# Side-chain replacements in a nanobody against a water-soluble carotenoid protein

## The starting design

The starting design is a 122-residue nanobody (VHH), numbered sequentially along its chain. Its target is a water-soluble carotenoid protein from Pleurocapsales, possibly a single domain of it.

Target sequence: MINSSLQIAGITNPTILDYFNTINQEEFIETANLFNENGVLYAPFESPLEGKQAIASYLEKEAKDMKLEPKQGISENLADNLELIKVTGKVHTSLFSVNVRWEFTINSSQQLEAVKIKLLASPQELLKLNVKAN

Starting design: QVQLVESGGGVVQAGGSLRLSCAASGSLAGVSLVAWYRQAPGNVRRLVAAIILEDGRINYEDSVRGRFTISRDNAENTVSLQMNSLKPEDTAIYYCNVAKLSLKSGVLDSSWGQGTQVTVSS

Here is the predicted structure of the unmutated complex.
Amino acid sequence: MINSSLQIAGITNPTILDYFNTINQEEFIETANLFNENGVLYAPFESPLEGKQAIASYLEKEAKDMKLEPKQGISENLADNLELIKVTGKVHTSLFSVNVRWEFTINSSQQLEAVKIKLLASPQELLKLNVKAN
Amino acid sequence: QVQLVESGGGVVQAGGSLRLSCAASGSLAGVSLVAWYRQAPGNVRRLVAAIILEDGRINYEDSVRGRFTISRDNAENTVSLQMNSLKPEDTAIYYCNVAKLSLKSGVLDSSWGQGTQVTVSS
Repeated sequence: MINSSLQIAGITNPTILDYFNTINQEEFIETANLFNENGVLYAPFESPLEGKQAIASYLEKEAKDMKLEPKQGISENLADNLELIKVTGKVHTSLFSVNVRWEFTINSSQQLEAVKIKLLASPQELLKLNVKAN
Repeated sequence: QVQLVESGGGVVQAGGSLRLSCAASGSLAGVSLVAWYRQAPGNVRRLVAAIILEDGRINYEDSVRGRFTISRDNAENTVSLQMNSLKPEDTAIYYCNVAKLSLKSGVLDSSWGQGTQVTVSS
């Protein structure tokens, strides 16, 4: 693994750690390969990104030059041997830092069925991140 | 792209109320945020209230919190600003703004209405 020193309070699941490590090293194909073949990424302000190719393409376009800083999380078991893991932390770009919650749905084969990303920043904070001045 | 028309401005005495509306000429599909700004004479345009259309979260500028309410009317494809307990310092041109966001770039694009005057007399 490319960074075994990543620690998220309350979370030891290797798939979750690999998600953050591969994105932070811009290894987006490896990130996409953590998903089940029909896995879905729910990114903020986007339609659902279904399947490994769509997920990898999105990450290459939108996640480059980002640093994900997960801090803590909790897990719970769902029906059908699924596990729900919720992680909170920050996302840093060259332009801003924002609080984020990631919600991971993981199957019994340790593959991601879904990842939901919710920006926790207030609307006012998001508006301050204007890259293209009026 | 989206054209915006504000309405509901006018002249009102201190303590009164007004309801502003922002109507889009096209669909708000793809819009992430709707905000109201205001600009008093001789001042910069300032944020008053904003709503994230995806999840309904709302923020208010401190000076209007508790007096102003932003709301969304899904049936009318409009966003409204109910302004209660108006004060002379609320006098300004009020603008509706829509913004498209991305995680990487923040605010990608925005559109503005022409503004509606609110005048609060003492």

All structures and effects on binding here are a prediction model's estimates, presumably reasonable but never measured.

The binder sits on a largely hydrophobic surface of the target. Binder S32 in CDR1 and L101 in CDR3 lie against the target's loop residue F45. Binder L33, L47, A50, I52 and N59 cover the short target helix that carries P123, L126 and L127.

From CDR2, E54 hydrogen-bonds to the backbone of target F45, and R57 to that of L119 and A121. Further along CDR3, L103 meets target M66 and L119, K104 meets E62, and V107 meets N130.

## Trial 1: S32N

According to the prediction, the S32N variant binds the target about as well as the starting design.

Serine at this CDR1 position rests against target F45, and asparagine does the same, so the larger polar side chain finds no new partner. Elsewhere, binder N59 gains a hydrogen bond to target Q124, while binder A35 and V107 reach L127 and L129, respectively, all without evident benefit. S32 stays.

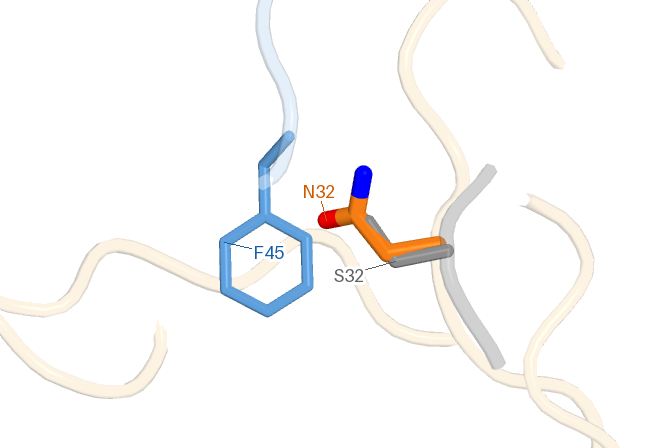
Close-up of S32N beside target F45, with the old side chain gray, the new one orange and target residues blue. These views use one predicted model apiece and draw its polar contacts as dashes; the discussion ignores those that don't recur across predictions.

## Trial 2: L103V

In the model, L103V leaves the binder about as potent at binding as the best design so far.

Valine keeps this CDR3 leucine's contacts with target M66 and L119 and adds P44 and F45. Binder N59 again bonds to target Q124. The site appears to accept either aliphatic side chain, and L103 is retained.

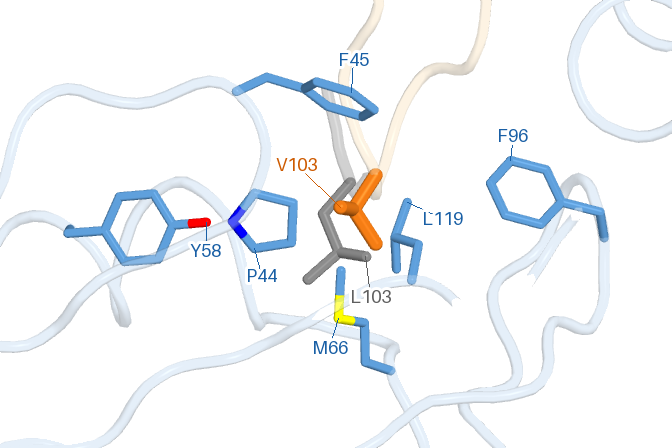
Close-up of L103V with target P44, F45, Y58, M66, F96 and L119.

## Trial 3: V107F

V107F is predicted to be neutral for binding.

Valine in CDR3 lies against target N130. Phenylalanine instead reaches A133 and N134 at the end of the target chain, and binder L103 picks up P44. Chain ends are often mobile, which may be why the exchange brings no advantage. V107 stays.

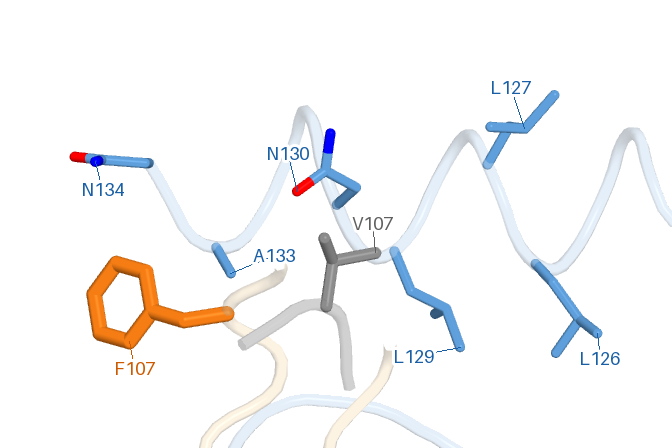
Close-up of V107F with target L126, L127, L129, N130, A133 and N134.

## Trial 4: I51A

The I51A variant's computed affinity is seemingly the same as that of the best design so far.

This CDR2 isoleucine has no consistent contact with the target, and alanine only grazes target P123. Trimming the side chain therefore seems to take nothing from the interface. The replacement is not carried forward.

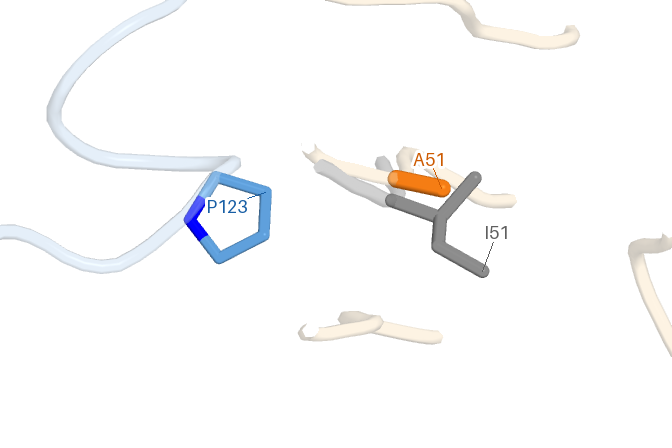
Close-up of I51A with target P123.

## Trial 5: N59L

The bottom line on N59L is that predicted binding is essentially unaffected.

Asparagine in CDR2 touches target P123, and leucine extends that contact along the helix to Q124 and L127. Binder L101 gains target L129. Binder R57 gains P123 but loses its hydrogen bond to the L119 backbone, so the added hydrophobic contact and the lost polar one may cancel. N59 stays.

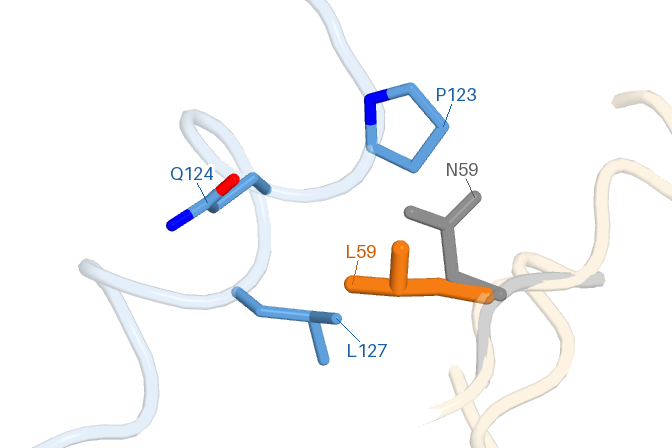
Close-up of N59L with target P123, Q124 and L127, the old binder laid onto the new pose.

## Trial 6: A50L

The prediction has the A50L variant binding no differently from the best design so far.

Both alanine and leucine at this CDR2 position sit against target L127. There is apparently room for the larger side chain, but it reaches nothing new. A50 is kept.

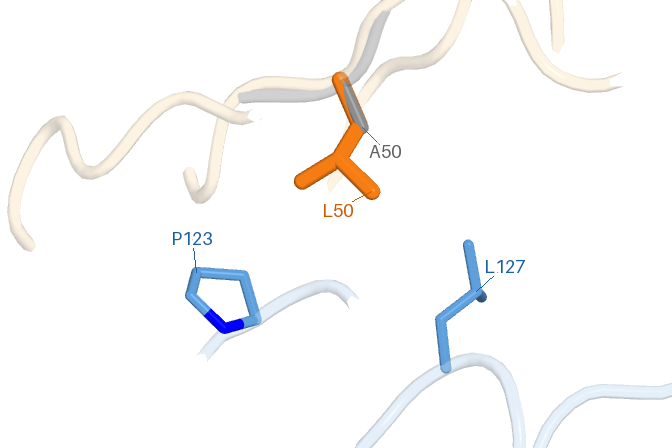
Close-up of A50L with target P123 and L127, the old binder laid onto the new pose.

## Trial 7: S32I

S32I may render the binder less potent at binding than the best design so far, according to the model.

Serine lies against target F45, whereas the isoleucine variant cannot be placed reliably on the target, leaving no new contacts to interpret. Since asparagine is tolerated, size alone is an unlikely cause. Isoleucine's branching close to the backbone, or its lack of a polar group, may suit CDR1 poorly. S32 stays.

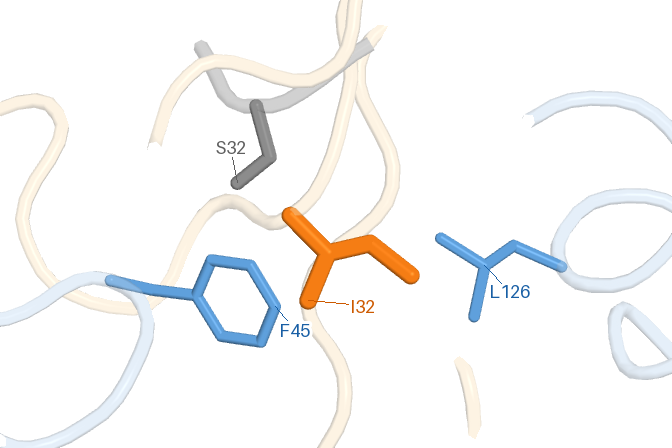
Close-up of S32I with target F45 and L126.

## Trial 8: V107Q

V107Q is computed to be unfavorable for binding.

Valine contacts target N130, but with glutamine the model settles on no dependable binding arrangement. Valine and phenylalanine perform alike here, which suggests that this CDR3 position prefers a nonpolar side chain to a flexible amide. V107 is retained.

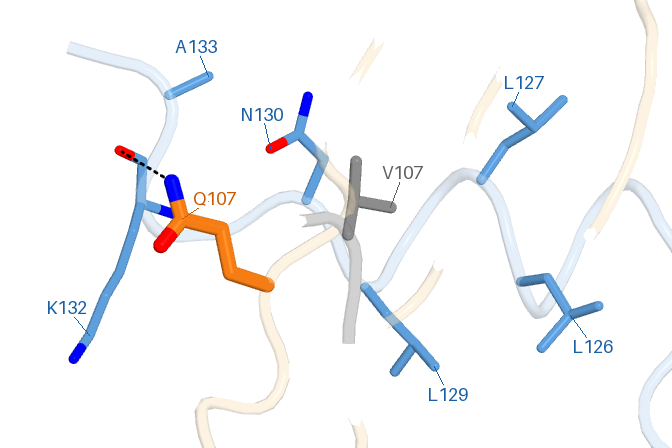
Close-up of V107Q with target L126, L127, L129, N130, K132 and A133.

## Trial 9: S105T

The modelled affinity of the S105T variant appears to match that of the best design so far.

This CDR3 serine only brushes target L95. Threonine brushes V131 as well, but one added methyl group seems too little to matter. The starting design remains the best so far.

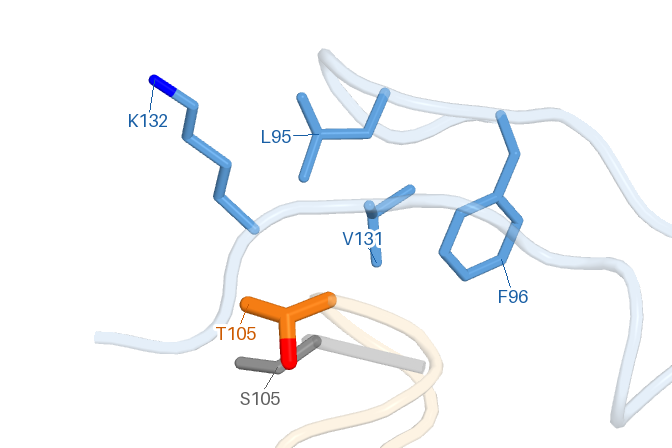
Close-up of S105T with target L95, F96, V131 and K132.

## Trial 10: S105Y

For S105Y, the bottom line is a large improvement in predicted binding.

Where serine grazes only target L95, tyrosine comes lightly up against L95, F96, L129 and N130. Binder V107 loses its contact with N130. An aromatic ring could cover these mostly hydrophobic loop residues in a way that serine and threonine cannot, although such light contacts do not fully explain a gain this large. S105Y is carried forward as the best design so far.

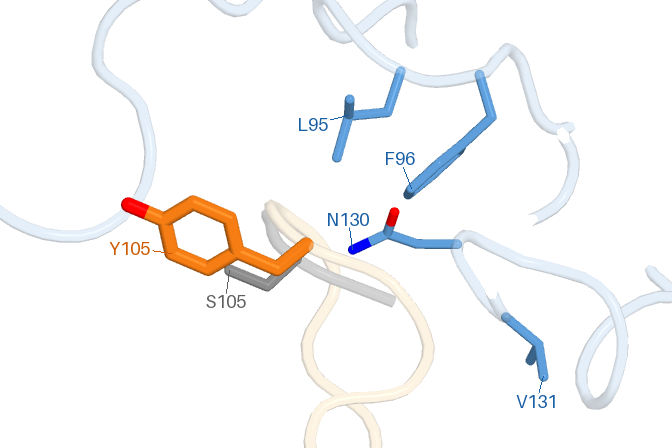
Close-up of S105Y with target L95, F96, N130 and V131.

## Trial 11: K104R

According to the prediction, adding K104R makes the binder hold the target less well than the best design so far.

In that design, this CDR3 lysine hydrogen-bonds to the backbone of target K61 and lies against E62. Arginine keeps both interactions, touches K64 and forms a salt bridge with D65. Binder S102 also bonds to E62, and binder L103 gains F45 and F96.

On the other side of the site, binder L33 loses target L126 and binder V107 loses L127. Loosening the hold on that helix may outweigh the gains, though the contacts do not settle the cause. K104 stays.

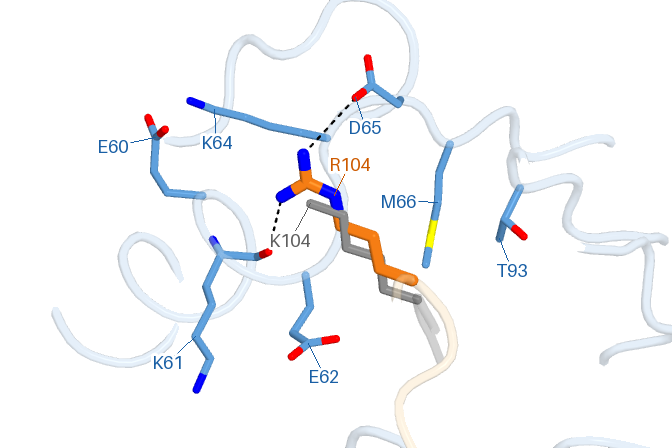
Close-up of K104R with target E60, K61, E62, K64, D65, M66 and T93.

## Trial 12: I52R

I52R is expected to make the binder far less potent at binding than the best design so far.

Isoleucine in CDR2 fits against target P123 and L126, while arginine only skims these residues, L119 and A121. Binder R57 trades its backbone hydrogen bond with target L119 for one with L120 and moves against S122 and P123. Binder K104 loses its bond to the K61 backbone.

The likely problem is that a snug hydrophobic contact gives way to a long, charged side chain with no acidic partner. I52 is retained.

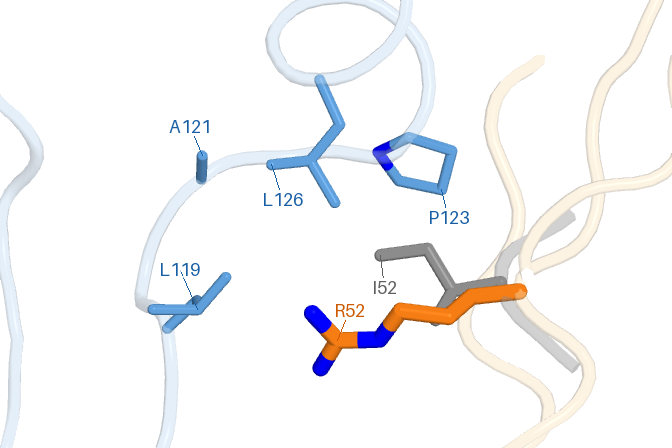
Close-up of I52R with target L119, A121, P123 and L126.

## Trial 13: S102R

S102R is predicted to be favorable for binding.

This CDR3 serine makes only glancing contact with target F45 and E62. Arginine forms a salt bridge with E62, which plausibly more than repays the loss of binder K104's hydrogen bond to the K61 backbone. Unlike the arginine at position 52, this one finds an opposite charge and displaces no close hydrophobic contact. The best design so far becomes S105Y+S102R.

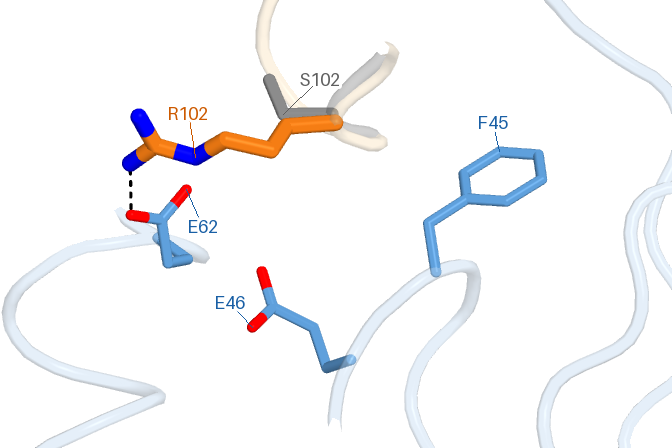
Close-up of S102R with target F45, E46 and E62.

## Trial 14: L101F

Seemingly, the L101F variant's computed affinity is higher than that of the best design so far.

Leucine at this CDR3 position contacts target F45 and L126. Phenylalanine keeps both and adds F96, L119 and L129, so the broader ring appears to fill this hydrophobic hollow more completely.

Binder L103 gives up target L119, but binder I52 gains F45, N59 bonds to the Q124 backbone, and K104 recovers its bond to the K61 backbone. The best design so far is now S105Y+S102R+L101F.

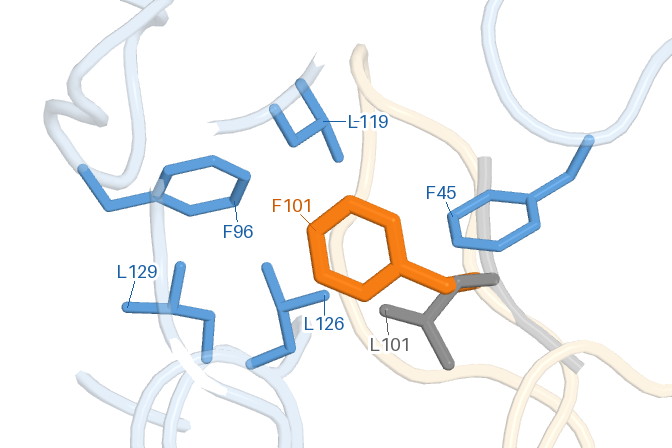
Close-up of L101F with target F45, F96, L119, L126 and L129.

## Trial 15: Y105F

The bottom line on Y105F is no appreciable change in predicted binding.

Tyrosine lightly touches target L95, F96 and N130. Phenylalanine does likewise and also grazes V131, while binder R57 gains P123. The hydroxyl group appears dispensable, which points to the ring as the useful part of this CDR3 side chain. Y105 stays.

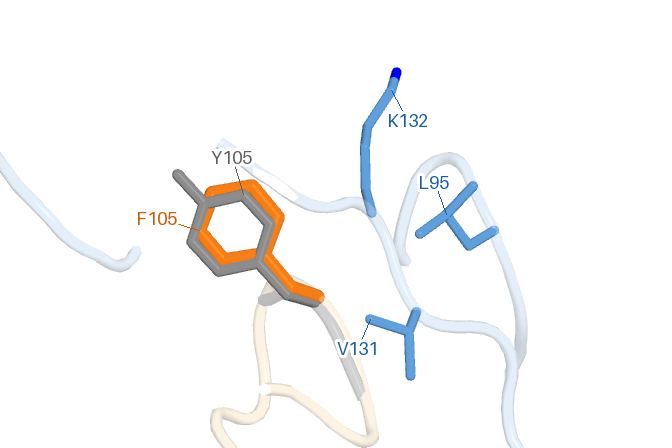
Close-up of Y105F with target L95, V131 and K132.

## The final design

The best design overall is L101F+S102R+S105Y, with all its replacements in CDR3. It is predicted to bind far better than the starting design, and its interface is modelled with confidence.

Final design: QVQLVESGGGVVQAGGSLRLSCAASGSLAGVSLVAWYRQAPGNVRRLVAAIILEDGRINYEDSVRGRFTISRDNAENTVSLQMNSLKPEDTAIYYCNVAKFRLKYGVLDSSWGQGTQVTVSS

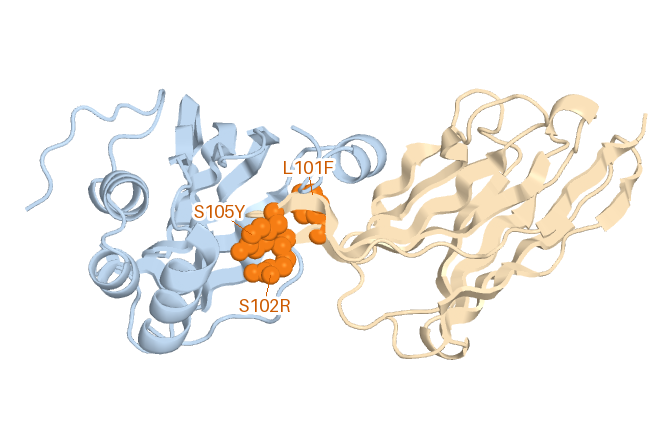
The whole final complex, with the target pale blue, the binder pale orange and the side chains that differ from the start as orange spheres.

## What this target wants from a binder

The predictions favor close hydrophobic cover of target F45 and the helix bearing P123, L126 and L127. Phenylalanine at binder position 101 and isoleucine at 52 supply much of it, supported by L33. Position 103 takes leucine or valine beside target M66. Position 105 favors an aromatic ring, tyrosine or phenylalanine, near target L95 and F96.

Around this core, the models favor arginine at 102, paired with target E62, and lysine at 104, bonded to the K61 backbone. Binder E54, R57 and N59 provide further hydrogen bonds to the target backbone, though E54 and R57 are never replaced and N59 can be leucine without apparent cost. Position 32 accepts the small polar serine or asparagine, and 107 the nonpolar valine or phenylalanine.

The predictions argue most strongly against arginine in the hydrophobic contact at 52, and also against isoleucine at 32, glutamine at 107 and arginine at 104. Extra bulk at 50 earns nothing, and a longer list of contacts does not by itself mean better predicted binding.